Fitting a nanobody to a mixed helix and strand surface on a tyrosine recombinase domain

This site posed a mixed chemical problem. Leucines and alanines on its helices lay close to acidic side chains, with a strand and a short loop alongside, so a binder had to cover greasy surface without leaving charges or backbone groups stranded. The target was a Tyr recombinase domain-containing protein from Actinomycetes, and the binder was a 119-residue nanobody. Nothing was measured: all structures and outcomes here were computed predictions.

Target sequence: MEIPPQKSQRAAPLTAQQRLALLGRVLTDDTSPPRTRVAAILLLLYAQPVSRIIRLTLEDVIHDNGQIFIRFGQPPSPVPEPFSALLLDYLATRADMSTATNPNSPWLFPGRRARQPLRPEALGRQITRMGVPTIAGRSAAIRQHVQDSPSPIVADALGYHPVTTAKLAAETGTTYSRYAPGDHGQSPRPLPKRRTDDS

Starting nanobody: QVQLVESGGGLVQAGGSLRLSCAASGYIRILDFMGWYRQAPGKERELVAGIKVLRDTTYYADSVKGRFTISRDNAKNTVYLQMNSLKPEDTAVYYCAARELTPRGTEYWGQGTQVTVSS

Predicted structure:
């Protein structure tokens, strides 16, 4: 089995059905630690790479009017049932363990060293060991998001660059990636595209 | 802005009951604790009853155990204190308090509600 090149990603993405099956398995897999299950869901549901997951803080988890949200961008993303129950169970387990080794960590996923997050390589291996392919899984997740919502909205909410989500929307052939001929009855003004950093 | 709003205080005869409510409003981070404190004139504020939110673990001061019951609405940041068999010694301003899970442990306090128990 060859290791694919880091710069050229030709691996087939997961299908929508495969992604949903993985989500269902992770949500019901009580043999895996809650920490790993939460992280896998953040990747599969919200298209978050491991490098960003380890940088989430407790301040990114918020409660508004009986609903839990996580801030990956703006606006914060809702956390639906049954994932909300798993997230709360993880937070309780995290709190139970906070006394001796890393008692005041700001990280949603604390590492062993004070004030350090969990290392991305360790978390990535744990997710992969559960049978969740991190690259293919995240790719499938973000492609689903741009099929379901306009690419600038997805970029803002999930912390992606607008050029990245626009390119992915064009690749998936969604109605938002190009104006489809004859589908402009009562279209509102499009939102301005967010410019990336110039060079 | 986060606000804690208490309700349910008032004047009651000894042996009576009151039910206090506290609702958190505004944009709130995940809480680890909600509870009720009281302060009688000339005395220090004391914890009456509390809930550790993530496990629903309850705590009571010895002076109220068996008479007071704290509860929380699972879907909301709302906490209740059912006070039965009230005594004149329970007369105080009752404050709702909440603490964030974060490392700063930011605390929020209500304005307080007066409970007066007459003999």

Numbering runs sequentially along each chain, without an antibody scheme. Each step was compared with the parent sequence, meaning the best design up to that point.

Step 1. The binder's CDR1 received aspartate in place of Tyr27 and tyrosine in place of Ile30. Tyr27 had rested on target Ile62, while Ile30 had contacted Val61 and Leu91 and shared a backbone hydrogen bond with Val61. The predicted binding outlook was strongly negative. No reliable pose emerged. Added charge near an acidic surface or extra bulk could each have been responsible.

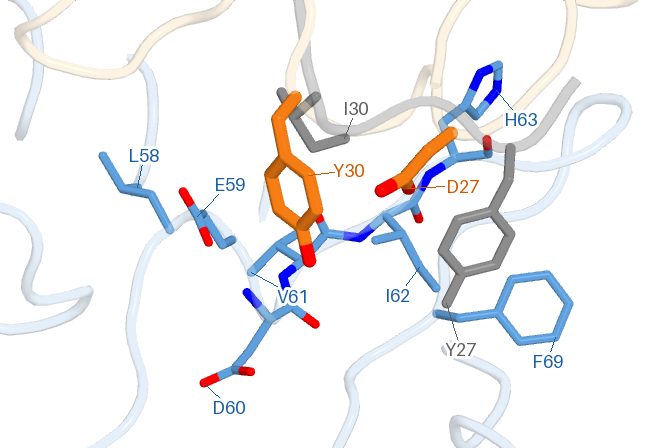
Aspartate at 27 and tyrosine at 30 are overlaid on the parent pose near target Val61, Ile62 and His63, with old side chains gray, new ones orange and target residues blue. In every panel, a dashed line is a polar contact in that particular model; the text counts only contacts that most of the models share.

Step 2. Proline went in place of binder Ile30 alone, the residue lying against target Val61 and Leu91. All told, the variant was predicted to bind much more weakly. It could not be placed with confidence. Proline restricts the backbone and lacks an amide hydrogen, which probably suited a loop running beside a target strand poorly.

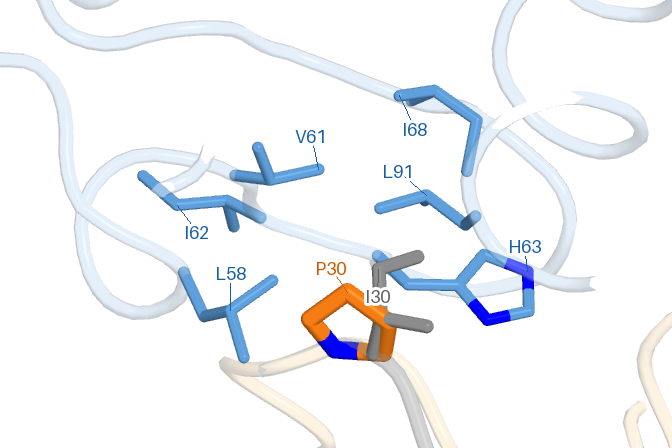
Proline in place of Ile30 is shown with target Val61, Ile68 and Leu91.

Step 3. Isoleucine went in place of Asp32, a CDR1 residue with no steady target contact. Relative to the parent sequence, the modelled interaction was stronger, and this variant became the parent. Ile32 made no steady contact either, but the loops shifted. Binder Tyr27 moved from target Ile62 to His63, Pro103 gained Leu58 and Ser105, and Ile30 lost both Leu91 and its backbone bond to Val61. Removing a negative charge near an acidic site may have helped, though direct contacts did not explain the gain.

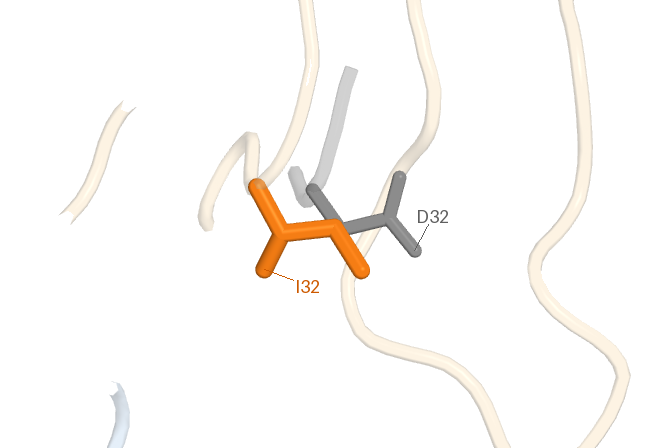
Isoleucine in place of Asp32 is shown with no target residue close enough to draw.

Step 4. Asparagine went in place of binder Arg29, which had lain against target Glu59, and valine in place of CDR3's Pro103, which had touched Leu58 and the loop from Asn104 to Pro106. After these substitutions, predicted affinity was far lower. No dependable pose remained. Losing the positive charge beside Glu59 was a plausible cause, but the changes were not separated.

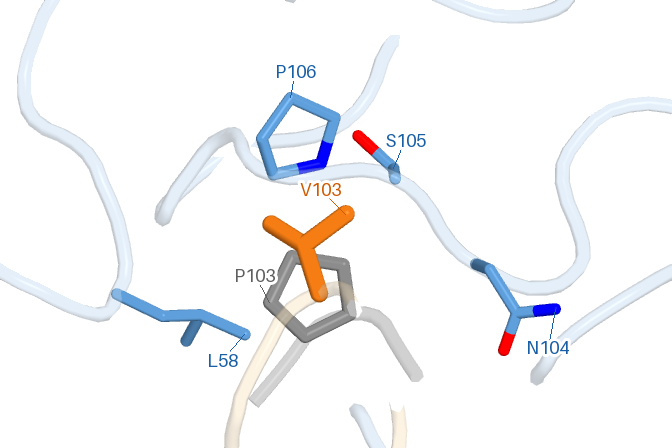
Valine in place of Pro103 is shown with target Leu58, Asn104, Ser105 and Pro106.

Step 5. The binder took leucine in place of Ile30, by then against target Val61 and Ile68, and serine in place of Leu101, which had covered Leu58 and Leu91. It ended up binding much worse in the prediction, without a convincing pose. Serine probably left those leucines poorly covered, although the altered branching at 30 might also have mattered.

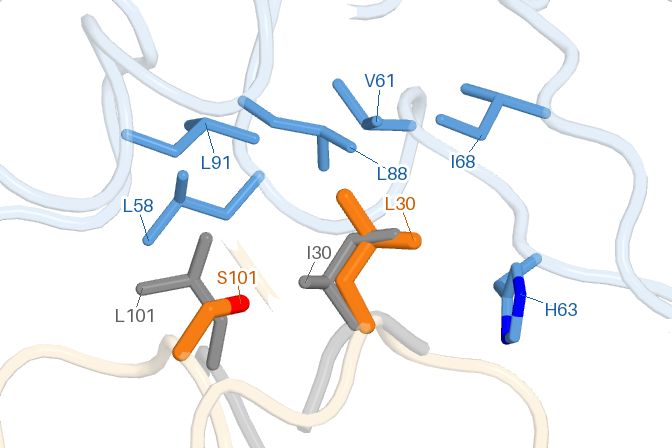
Leucine at 30 and serine at 101 are shown with target Leu58, Val61, Ile68 and Leu91.

Step 6. Tyrosine went in place of binder Arg29, the partner of target Glu59, and serine in place of Thr102, which had only grazed Leu58. The pair severely compromised predicted affinity. The docking became uncertain, and since tyrosine cannot offer Glu59 a positive charge, position 29 was the likelier suspect.

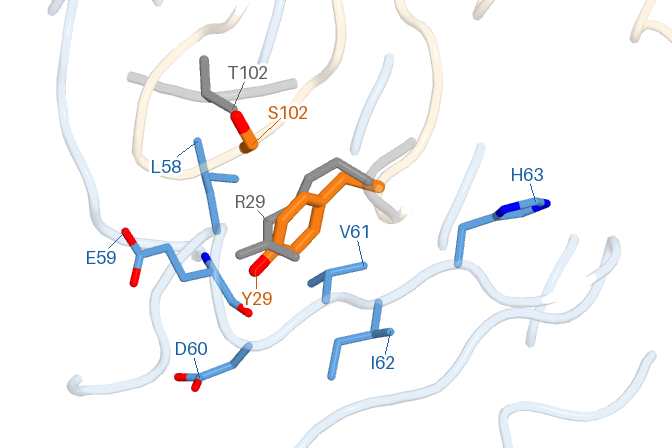
Tyrosine at 29 and serine at 102 are overlaid on the parent pose near target Leu58 and Glu59.

Step 7. Isoleucine went in place of both Leu54 and Thr102 of the binder. Leu54, in CDR2, had sat on target Leu91 and Ala92, while Thr102 had brushed Leu58. The computed outlook for binding was very poor, and no trustworthy pose appeared. Branching nearer the backbone at 54 may have spoiled the fit against the helix, or position 102 may have been crowded.

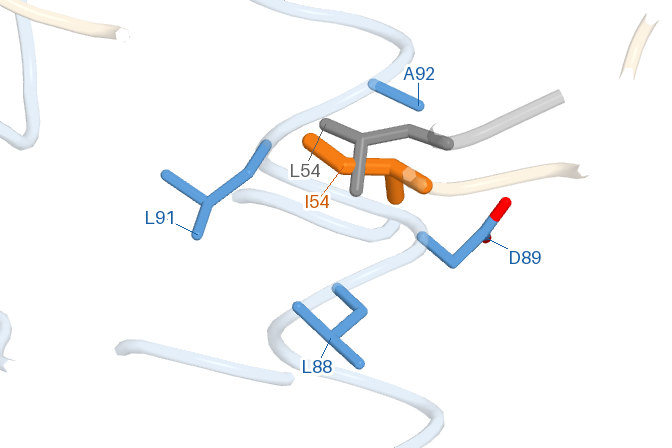
Isoleucine in place of Leu54 is shown with target Leu88, Asp89, Leu91 and Ala92.

Step 8. Methionine went in place of binder Leu54, over target Leu91 and Ala92, with nothing else changed. Overall, this variant was expected to bind far more weakly. It found no settled position. Methionine is also hydrophobic, so the site apparently depended on leucine's compact, forked shape.

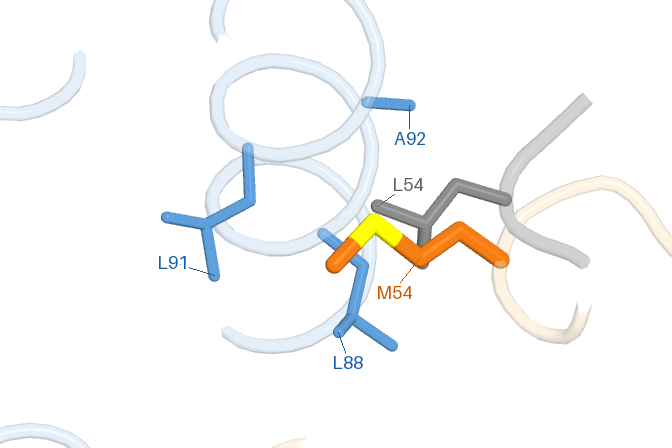
Methionine in place of Leu54 is shown with target Leu88, Leu91 and Ala92.

Step 9. The binder received phenylalanine in place of Leu54 and histidine in place of Leu101. Both leucines had touched target Leu91, with Ala92 and Leu58 as their respective other partners. Against the parent sequence, the modelled interaction was much weaker. No credible pose formed, perhaps because flat rings fitted this aliphatic patch badly.

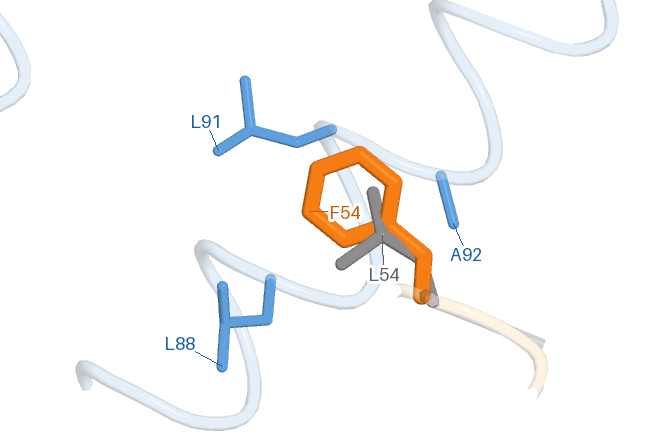
Phenylalanine in place of Leu54 is shown beside target Leu88, Leu91 and Ala92.

Step 10. Serine alone went in place of binder Thr102, at the fringe of target Leu58. Afterward, predicted affinity was higher, and the substitution was carried forward. Ser102 still only skimmed Leu58, but binder Ile32 now reached target Ala95. Dropping a methyl group may have let the loops settle differently. The result also pointed to the Arg29 substitution as the trouble in step 6.

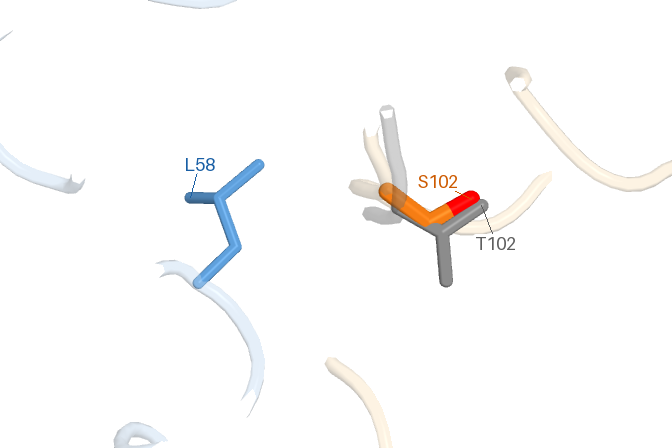
Serine in place of Thr102 is shown with target Leu58.

Step 11. Lysine went in place of binder Arg29, next to target Glu59. With that change, the nanobody came out binding far worse in the model and lacked a reliable pose. Positive charge was apparently not enough. Arginine's reach and its flat guanidinium group, well suited to a carboxylate, probably mattered too.

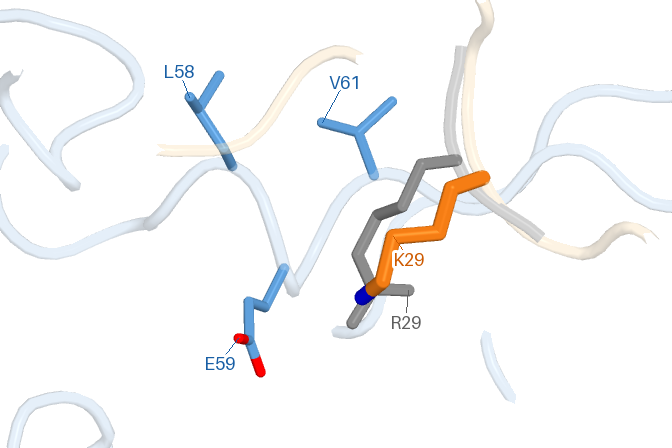
Lysine in place of Arg29 is shown with target Leu58, Glu59 and Val61.

Step 12. Serine went in place of binder Arg29, against target Glu59, and threonine returned in place of Ser102, at the edge of Leu58. These substitutions sharply cut predicted affinity, leaving the placement uncertain. Earlier parents had docked with Thr102, so losing arginine probably did most of the damage.

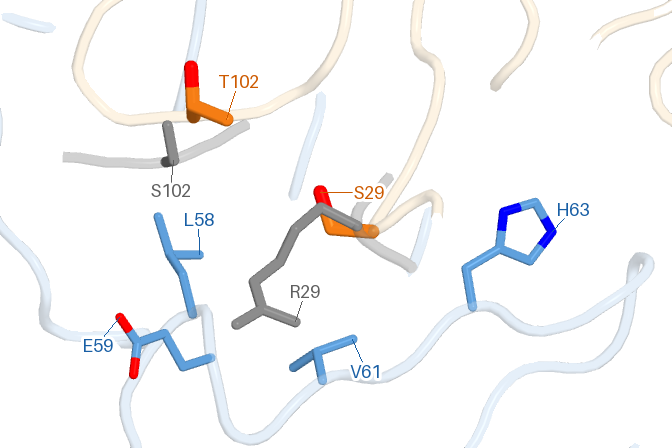
Serine at 29 and threonine at 102 are shown with target Leu58, Glu59 and Val61.

Step 13. Tyrosine went in place of CDR2's Arg55, which had formed salt bridges with target Asp89 and Asp96, hydrogen bonded to Thr93 and leaned on Ala92. The predicted outlook was heavily unfavorable, with no secure pose. A neutral ring presumably could not replace a flexible cation between the aspartates.

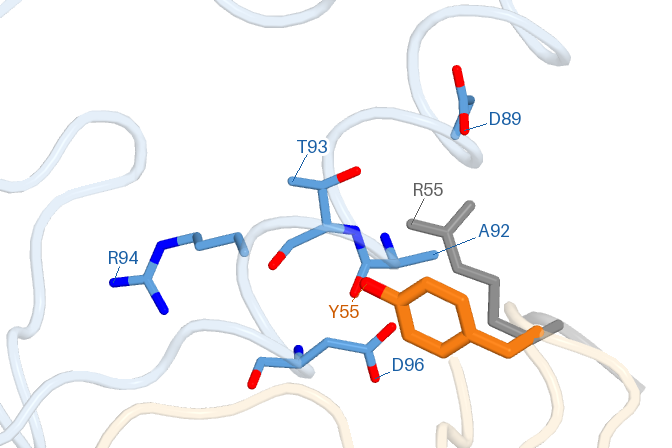
Tyrosine in place of Arg55 is overlaid on the parent pose near target Asp89, Ala92, Thr93 and Asp96.

Step 14. The binder took threonine in place of Ile28, whose backbone had hydrogen bonded to that of target His63, and alanine in place of Pro103, which had touched Ser105 and Pro106. Taken together, they were predicted to strengthen binding, and both entered the parent sequence. Thr28 kept the backbone bond, and Ala103 kept only Pro106. Binder Leu101 gained target Ala95, while Ile30 lost a contact with Leu88. Threonine may have preserved the backbone geometry while alanine loosened CDR3, but neither could be credited alone.

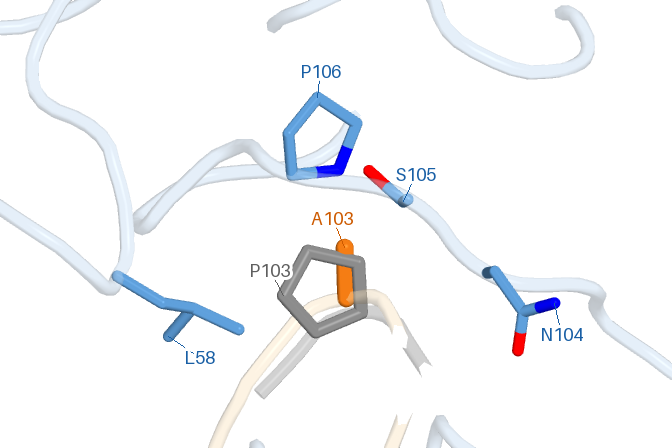
Alanine in place of Pro103 is shown with target Leu58, Asn104, Ser105 and Pro106.

Step 15. Threonine went in place of binder Tyr27, which had lain on target His63 and made a backbone hydrogen bond to it, and tryptophan in place of Leu54, over Leu91 and Ala92. Compared with the parent, the computed interaction was far weaker. No firm pose survived. Tryptophan may have been too bulky for the helix, and threonine too small to cover His63.

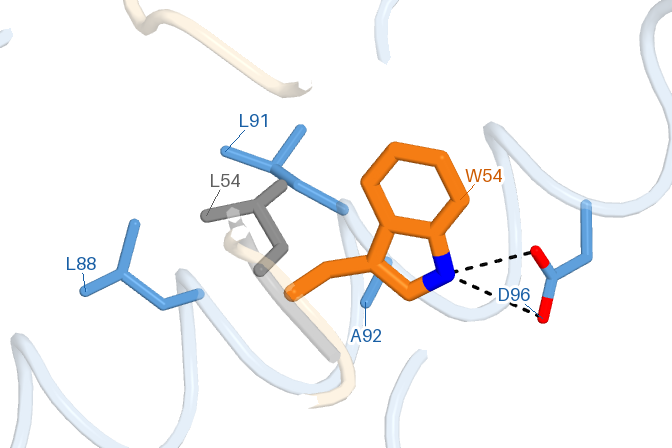
Tryptophan in place of Leu54 is shown with target Leu91, Ala92 and Asp96.

Step 16. The binder received tyrosine in place of Ile32, on target Ala95, and serine in place of Ala103, on Pro106. After this, predicted affinity was much lower. A pose did persist, with Ser103 still on Pro106 but Tyr32 hardly reaching Ala95. Both substitutions put hydroxyl groups at nonpolar contacts, though the small contact changes did not fully explain so large a loss.

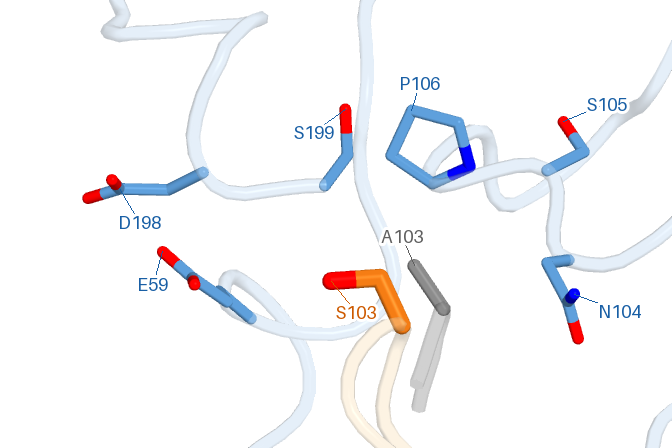
Serine in place of Ala103 is shown with target Asn104, Ser105 and Pro106.

Step 17. Isoleucine went in place of binder Leu54, on target Leu91 and Ala92, and phenylalanine in place of Leu101, which had spanned Leu58, Leu91 and Ala95. The binder ended up with much poorer modelled binding and no dependable pose. Both positions stayed hydrophobic, again suggesting that shape mattered.

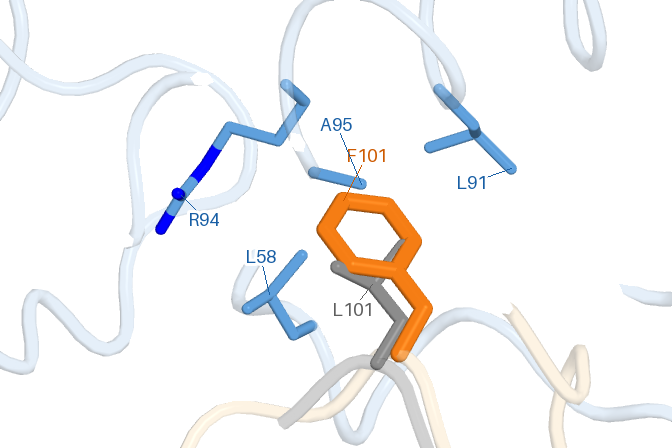
Phenylalanine in place of Leu101 is overlaid on the parent pose near target Leu58, Leu91 and Ala95.

Step 18. Tryptophan went in place of binder Thr28, backbone-bonded to target His63, and phenylalanine in place of Leu54, against Leu91 and Ala92. The combination greatly reduced expected affinity, and the docking was unresolved. This fitted the other losses seen when Leu54 was replaced, leaving tryptophan's own effect unknown.

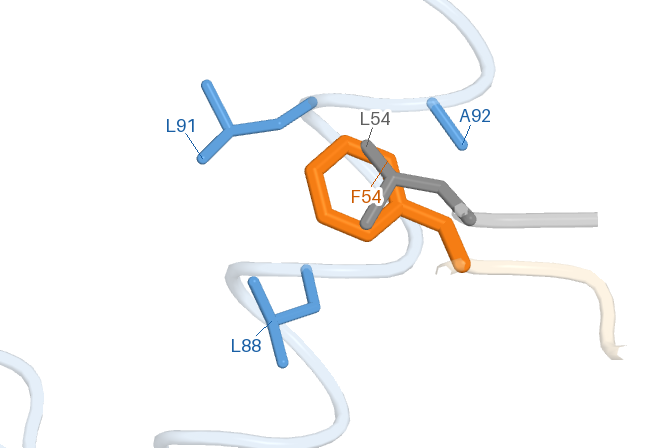
Phenylalanine in place of Leu54 is shown against target Leu88, Leu91 and Ala92.

The best design came from step 14 and carried Thr28, Ile32, Ser102 and Ala103. It was predicted to bind far better than the start, with a confidently modelled interface.

Final nanobody: QVQLVESGGGLVQAGGSLRLSCAASGYTRILIFMGWYRQAPGKERELVAGIKVLRDTTYYADSVKGRFTISRDNAKNTVYLQMNSLKPEDTAVYYCAARELSARGTEYWGQGTQVTVSS

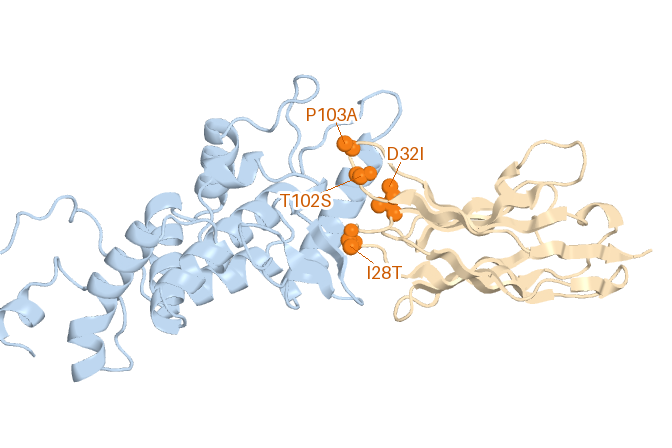
The final complex is shown with the target pale blue, the binder pale orange and the side chains that differ from the start as orange spheres.

The predictions favored a hydrophobic center flanked by positive charge. Binder Leu54 and Leu101 covered target Leu91 and its neighbors Leu58, Ala92 and Ala95, with Ile30 on Ile68 and Ile32 on Ala95. Binder Arg29 formed a salt bridge with target Glu59, while Arg55 and Lys52 paired with Asp96. Binder Tyr27 and the backbone at 28 held target His63. At the margins, the predictions favored isoleucine over aspartate at 32, serine at 102, and threonine at 28 together with alanine at 103.

The clearest things to avoid, each tested alone, were lysine at 29, proline at 30, methionine at 54 and tyrosine at 55. Every other replacement of Arg29, Ile30, Leu54 or Leu101 also fared badly in the predictions, but only alongside a second substitution, so those warnings were less certain.